Biochemist: The target is a rhodanese domain-containing protein from Eubacteriales.

Target sequence: MKLLLKKYLIKYEDIKDEITVDVRTKEQYSENNVFKYNIPIMTKEEHDFLHRHLFWAEVIVIYGMIKNIKEITKDLIRVSHNKTKALIIGCSKGRLRSPTMWAYAKLIGINAKVLENGILGIKKY

Starting minibinder: NPKEEKERLFQFFYNLFKRALEFLALFKESPIARRTFAEIAKKGYEFFLKNYGLKKAEIFRKEAIRLAN

Computed backbone of the complex, before any changes:
Amino acid sequence: MKLLLKKYLIKYEDIKDEITVDVRTKEQYSENNVFKYNIPIMTKEEHDFLHRHLFWAEVIVIYGMIKNIKEITKDLIRVSHNKTKALIIGCSKGRLRSPTMWAYAKLIGINAKVLENGILGIKKY
Amino acid sequence: NPKEEKERLFQFFYNLFKRALEFLALFKESPIARRTFAEIAKKGYEFFLKNYGLKKAEIFRKEAIRLAN
């Protein structure tokens, strides 16, 4: 079941003045930081540990989110200016991390959309 | 409708937590999987309690107990 309706997807070229949030690891963000803010859903250490031992993407994502939920909440509120500004949330491919972070942002009352096809899908001209 | 959207978000998170626990239950011989299962079950209960109240949190807890057995 897809929670993420098409109306909550946005293409990179259609972003205007929304606040952009990259939910990849700090290390991924430092290599390619197209977006204004980085709020990782999980650390590199958490990602590598879980990937090596468990392999299931949902385990990795939900574990990272619950481990980091206090900092994630604080950062989402901060970058959205106390929930008054809309966010564009992106991860590498837009398949799980950014939809999960989007769902949480919506749950706590922040207006948000997901970058369609992720940060790696941004066409370079 | 905000009430309907909050319910859809509940189902999204419930299914995400549930699928994670279902996967971990397949690896009962792994101490890492058992510890991860327990942590996700505990934190999931706290998550649903905070965001959805006791009734929804208990629905998740009962499912987590079922999956642990």

Structural biologist: All structures and binding outcomes here are predictions, with no measured affinities behind them.

Biochemist: The first round changes the binder's phenylalanine 12 to valine and arginine 19 to isoleucine, both in helix 1. What happens?

Structural biologist: Predicted affinity is far lower. Phe12 lies against the target's Leu3, Thr100 and Ala103, whereas the smaller valine only grazes Leu3 and Ala103. Isoleucine reaches the target's Trp56 but gives up arginine's salt bridge to Glu58. Either loss could matter.

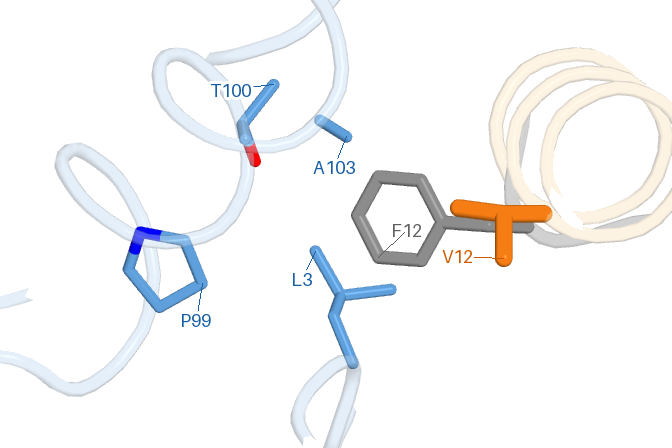
Phenylalanine 12 to valine near the target's Leu3, Thr100 and Ala103, with the old side chain gray, the new one orange and target residues blue. Only one of the repeated predictions is pictured each time, with dashes for its possible hydrogen bonds; the discussion ignores those that don't recur across predictions.

Biochemist: What about leucine 9 to tryptophan in helix 1, with phenylalanine 47 to glycine in helix 2?

Structural biologist: The modelled interface deteriorates sharply, and the binder cannot be placed reliably. In the parent sequence, Leu9 meets the target's Leu3, Ala103, Lys106 and Leu107, while Phe47 covers its Ile69, Tyr104 and Leu107. Tryptophan may crowd one site while glycine empties the other.

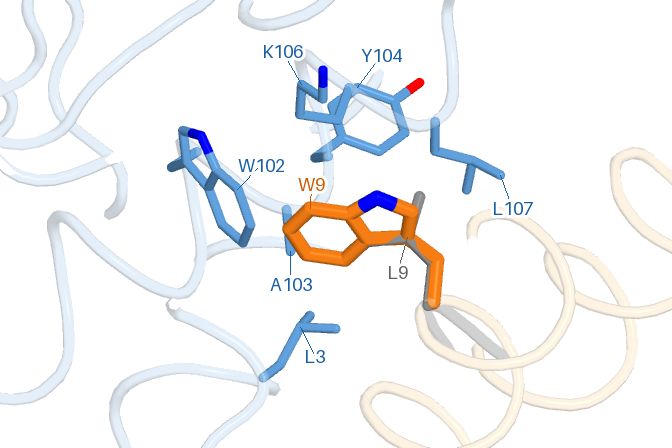
Leucine 9 to tryptophan, overlaid on the parent's pose, near the target's Leu3, Ala103, Lys106 and Leu107.

Biochemist: And phenylalanine 13 to tyrosine in helix 1, plus isoleucine 40 to leucine in helix 2?

Structural biologist: That is predicted to weaken binding greatly. Tyrosine keeps phenylalanine's contacts with the target's Met65, Ala103 and Tyr104, adding Ile62 and hydrogen bonds to the backbone of Thr100 and Tyr104. Leucine keeps the target's Tyr63 but loses Ile66. Burying a hydroxyl may cost more than those bonds repay, though neither mutation is isolated.

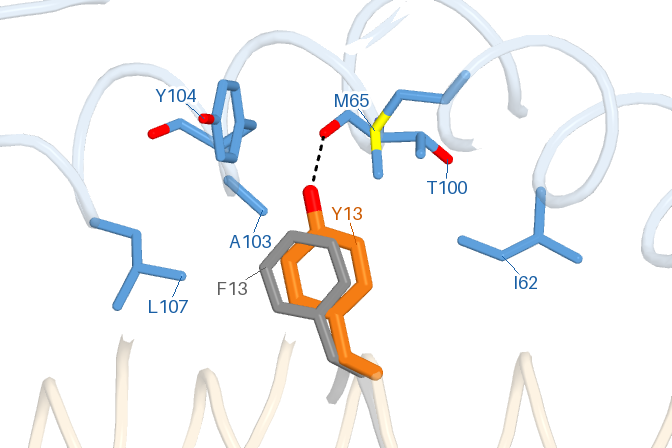
Phenylalanine 13 to tyrosine among the target's Ile62, Met65, Thr100, Ala103 and Tyr104.

Biochemist: How does phenylalanine 12 to tryptophan fare with isoleucine 40 to threonine?

Structural biologist: Predicted affinity is lower. Tryptophan gains the target's Met1 but leaves Thr100. Threonine, smaller and more polar than isoleucine, holds the target's Ile66 but loses Tyr63, which probably thins the hydrophobic packing.

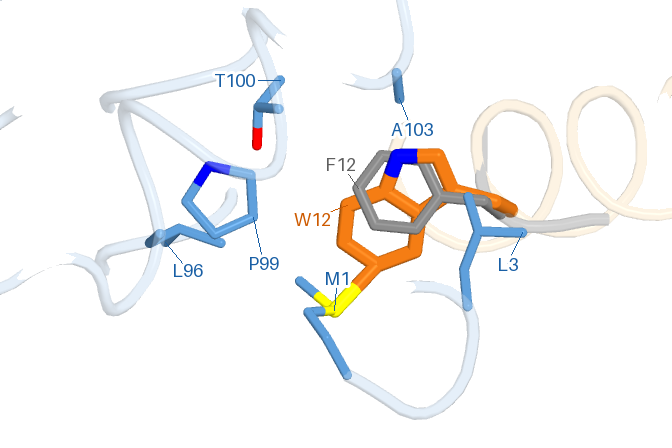
Phenylalanine 12 to tryptophan beside the target's Met1, Leu3, Thr100 and Ala103.

Biochemist: Next come leucine 9 to phenylalanine and leucine 24 to phenylalanine, both in helix 1.

Structural biologist: The modelled interface deteriorates badly. Phe9 trades the target's Leu107 for Trp102. Leu24 rests on the target's Leu54 and Val59, but Phe24 merely brushes Val59. The binder's Glu39 also loses its hydrogen bond to the target's Tyr63, so the larger rings may shift the whole binder.

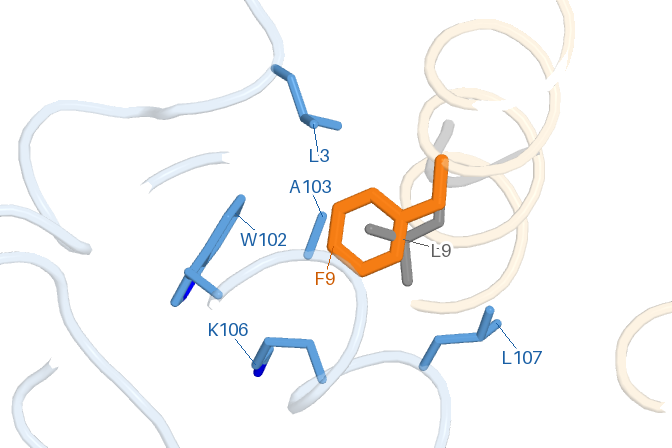
Leucine 9 to phenylalanine near the target's Trp102, Ala103, Lys106 and Leu107.

Biochemist: In helix 2, what do lysine 43 to aspartate and asparagine 51 to leucine do?

Structural biologist: They are predicted to weaken binding substantially. Position 43 still touches the target's Ile66, and position 51 its Leu107, so the direct contacts explain little. Nearby, the binder's Ile40 slips off Ile66. Aspartate may be a poor substitute for lysine's long hydrocarbon stem.

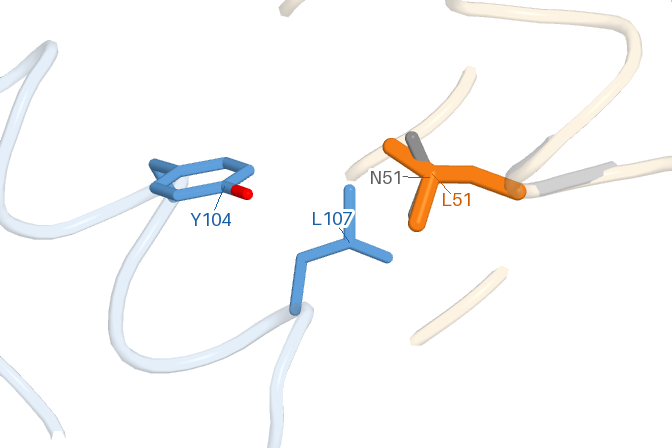
Asparagine 51 to leucine beside the target's Tyr104 and Leu107.

Biochemist: Suppose we pair phenylalanine 17 to leucine, in helix 1, with leucine 24 to phenylalanine?

Structural biologist: Predicted affinity falls steeply, and no dependable binding arrangement emerges. Phe17 normally covers the target's Ile62 and Ile66, which leucine may fill less well. But Phe24 also appears in the previous poor pairing, so the blame stays unassigned.

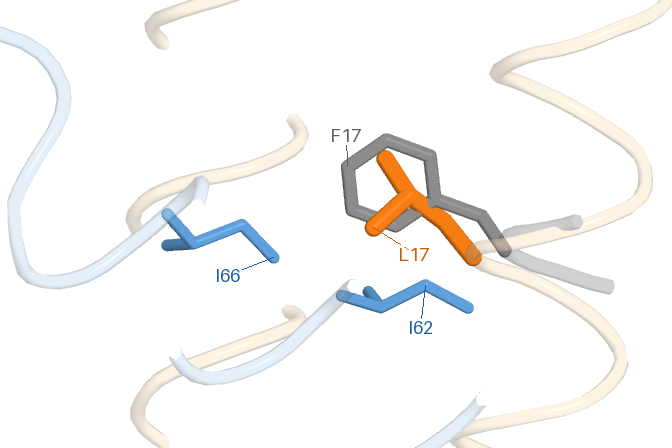
Phenylalanine 17 to leucine near the target's Ile62 and Ile66.

Biochemist: What about glutamate 5 to arginine and arginine 19 to lysine, in helix 1?

Structural biologist: The modelled interface deteriorates severely, leaving the binder's position uncertain. Glu5 hydrogen-bonds to the target's Tyr8 and pairs with its Lys106, which arginine would probably repel. Lys19 keeps the positive charge but may not reproduce arginine's reach toward the target's Glu58.

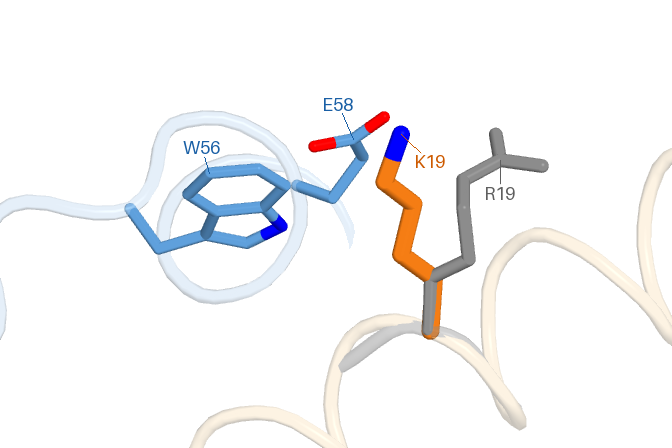
Arginine 19 to lysine, overlaid on the parent's pose, near the target's Trp56 and Glu58.

Biochemist: And phenylalanine 12 to tryptophan on its own?

Structural biologist: It is predicted to weaken binding. Tryptophan retains the target's Leu3, Thr100 and Ala103 and adds Met1, so lost contacts are not the explanation. Phenylalanine may simply fit better, and this mutation could account for the drop seen alongside Thr40.

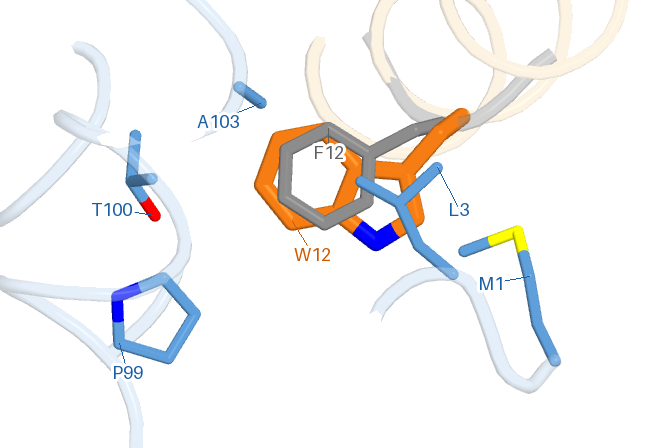
Phenylalanine 12 to tryptophan against the target's Met1, Leu3, Thr100 and Ala103.

Biochemist: What does arginine 19 to histidine do alone?

Structural biologist: Predicted affinity is much lower. Histidine, shorter and mostly neutral, just skims the target's Trp56 and Glu58, and the salt bridge disappears. That suggests arginine's length and charge matter here.

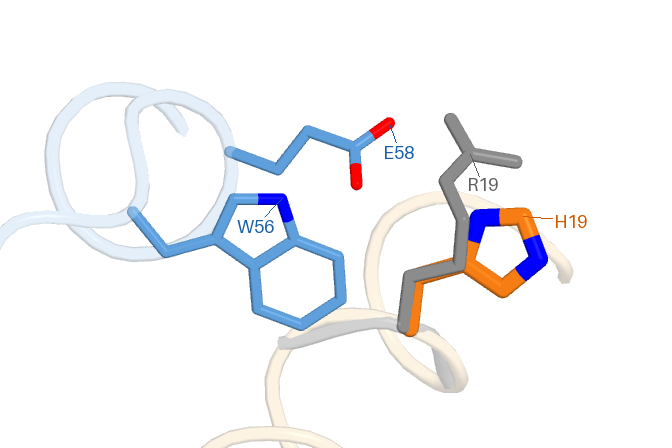
Arginine 19 to histidine near the target's Trp56 and Glu58.

Biochemist: How about leucine 9 to glutamate?

Structural biologist: The modelled interface deteriorates drastically, with no trustworthy placement. Although the target's Lys106 is close, leucine also sits against its Leu3, Ala103 and Leu107, where burying a carboxylate is probably costly.

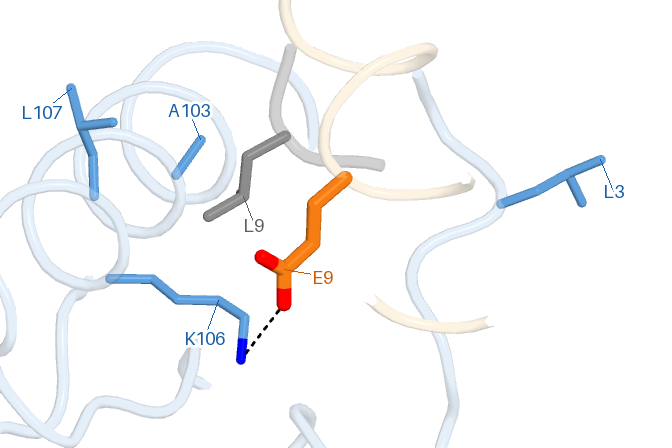
Leucine 9 to glutamate near the target's Leu3, Ala103, Lys106 and Leu107.

Biochemist: Now proline 2 to glutamate in helix 1, and glutamate 39 to tyrosine in helix 2?

Structural biologist: Predicted affinity is higher, and both mutations enter the parent sequence. Position 2 has no lasting target contact either way. Glu39 hydrogen-bonds to the target's Tyr63 and forms a salt bridge with Lys67; tyrosine gives up both bonds and lies against Tyr63 and Ile66. An aromatic ring plausibly suits that hydrophobic surface, though Glu2 could contribute indirectly.

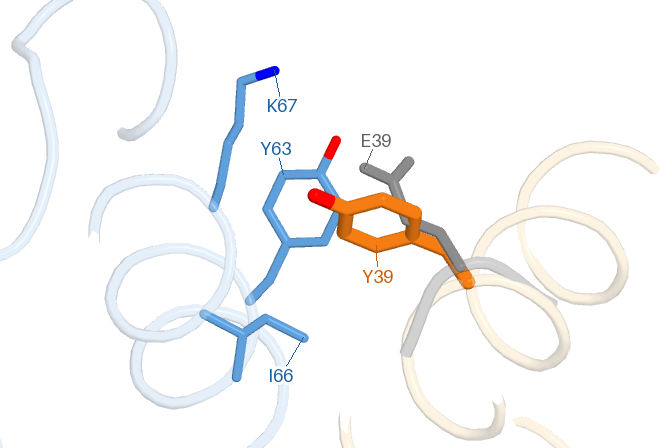
Glutamate 39 to tyrosine beside the target's Tyr63, Ile66 and Lys67.

Biochemist: On that parent, what does phenylalanine 13 to glutamate do?

Structural biologist: It is predicted to weaken binding dramatically, and the docking becomes unreliable. Phe13 nestles among the target's Met65, Ala103, Tyr104 and Leu107. Glutamate removes the ring and brings charge into a site that appears to prefer nonpolar groups.

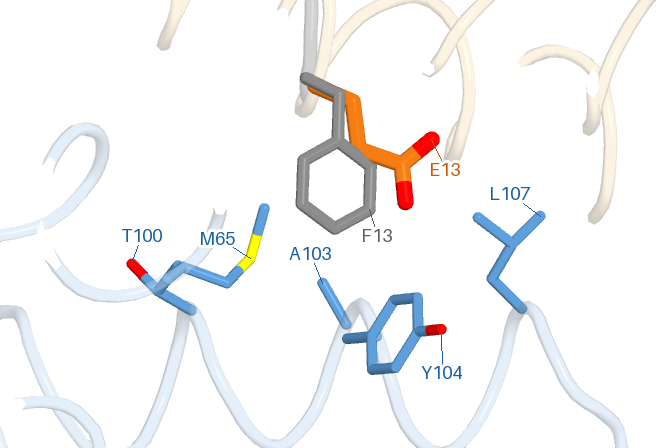
Phenylalanine 13 to glutamate, overlaid on the parent's pose, near the target's Met65, Ala103, Tyr104 and Leu107.

Biochemist: And lysine 6 to tyrosine with leucine 9 to methionine, in helix 1?

Structural biologist: Predicted affinity drops a long way. Tyr6 settles onto the target's Leu107, which lysine only grazes, but Met9 loses Ala103 while keeping Lys106 and Leu107. Farther along, the binder's Ile32 and Thr36 leave the target's Leu54. Leucine's branched shape may matter, although this pair cannot establish it.

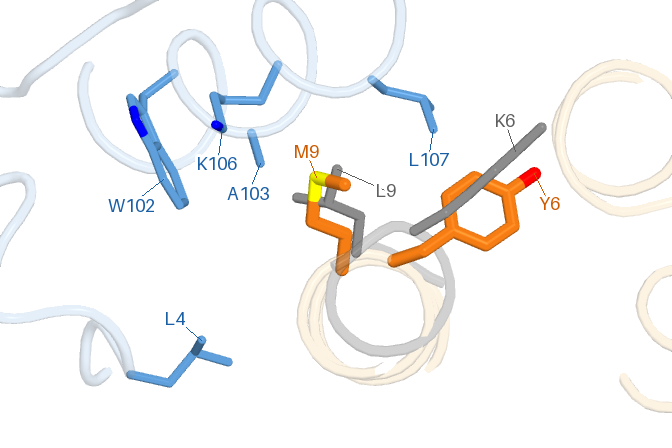
Leucine 9 to methionine and lysine 6 to tyrosine near the target's Ala103, Lys106 and Leu107.

Biochemist: What follows from arginine 19 to methionine plus phenylalanine 47 to glutamate?

Structural biologist: The modelled interface deteriorates heavily, and no convincing complex forms. Methionine cannot make arginine's salt bridge to the target's Glu58. Glutamate puts a charge where Phe47 contacts the target's Met65, Ile69, Tyr104 and Leu107. Either might be enough.

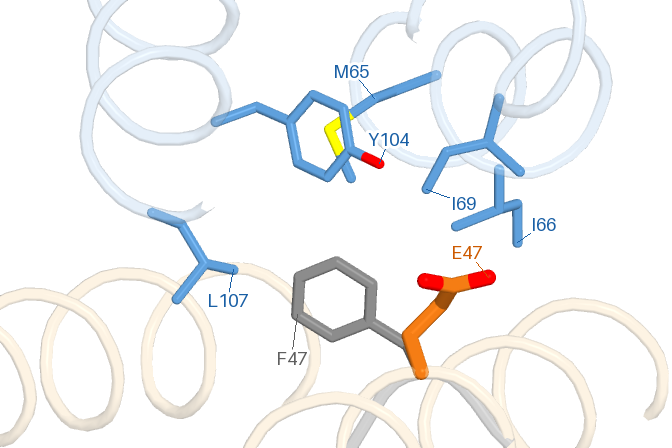
Phenylalanine 47 to glutamate, overlaid on the parent's pose, near the target's Met65, Ile69, Tyr104 and Leu107.

Biochemist: How do arginine 8 to glutamate in helix 1 and tyrosine 52 to phenylalanine in helix 2 fare?

Structural biologist: The modelled interface improves, so both join the parent sequence. Their partners stay the same: the target's Leu4 for position 8 and Leu107 for position 52. Glutamate may complement the target's lysine-rich amino terminus, and dropping a hydroxyl may suit Leu107, but the contacts establish neither idea.

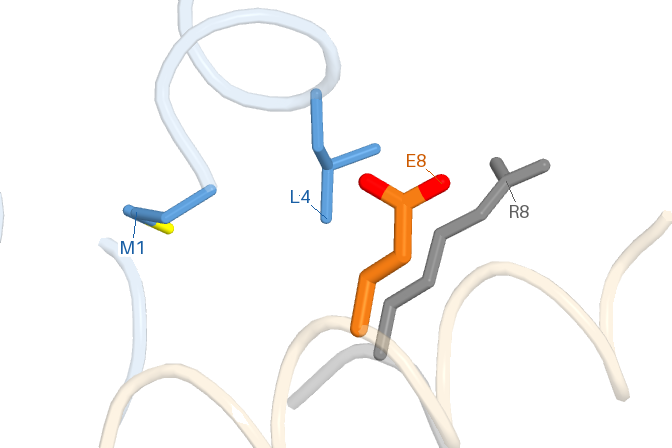
Arginine 8 to glutamate beside the target's Met1 and Leu4.

Biochemist: And phenylalanine 23 to lysine, in helix 1?

Structural biologist: This is predicted to strengthen binding, and it is kept. Phenylalanine lies against the target's Leu54, Trp56 and Val59. Lysine keeps Trp56, rests against the loop residue Phe55, hydrogen-bonds to its backbone and forms a salt bridge with Glu58. Its stem apparently provides packing while its charged tip finds polar partners.

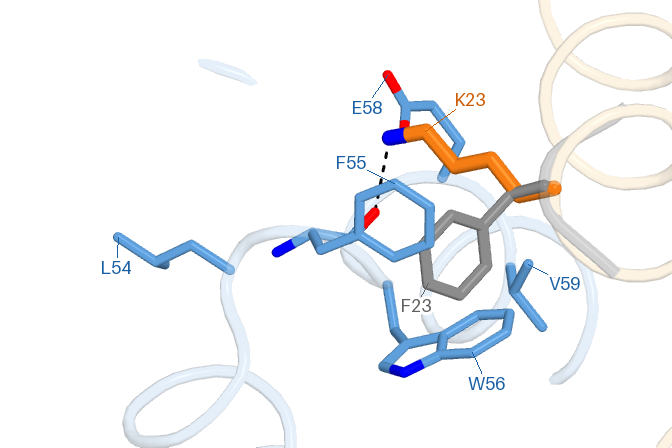
Phenylalanine 23 to lysine near the target's Phe55, Trp56 and Glu58.

Biochemist: Which design comes out best overall?

Structural biologist: The one carrying Glu2, Glu8, Lys23, Tyr39 and Phe52. Its predicted affinity is far higher than the starting design's, and its interface is modelled with confidence.

Final sequence: NEKEEKEELFQFFYNLFKRALEKLALFKESPIARRTFAYIAKKGYEFFLKNFGLKKAEIFRKEAIRLAN

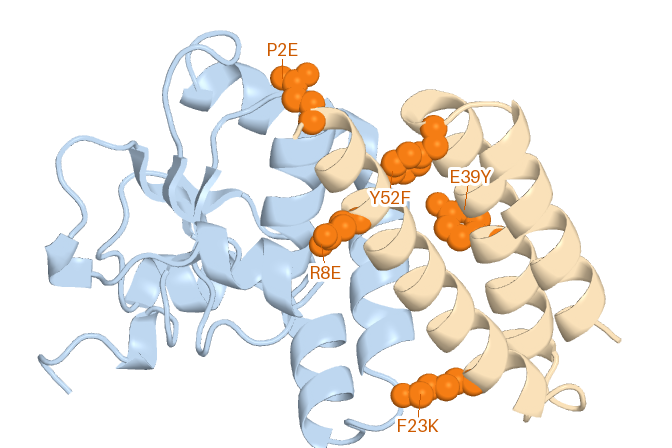
The final complex, with the target pale blue, the binder pale orange and side chains that differ from the start as orange spheres.

Biochemist: So what does this target want from a binder?

Structural biologist: The predictions favor closely fitted hydrophobic side chains flanked by complementary charges. In the binder's helix 1, Leu9, Phe12 and Phe13 gather around the target's Ala103, and Phe17 covers its Ile62, Met65 and Ile66. From helix 2, Tyr39 and Ile40 meet the target's Ile66, while Phe47 and Phe52 meet its Leu107. At the edges, the binder's Arg19 and Lys23 pair with the target's Glu58, and the binder's Glu5 with the target's Lys106.

Single mutations argue against acidic residues at binder positions 9 and 13, tryptophan at 12 and histidine at 19. Paired mutations suggest, less firmly, keeping leucine at 24, isoleucine at 40 and phenylalanine at 17 and 47, and avoiding larger rings at 9 or a positive charge at 5. The models favor side chains matched to their site in shape and polarity over added bulk.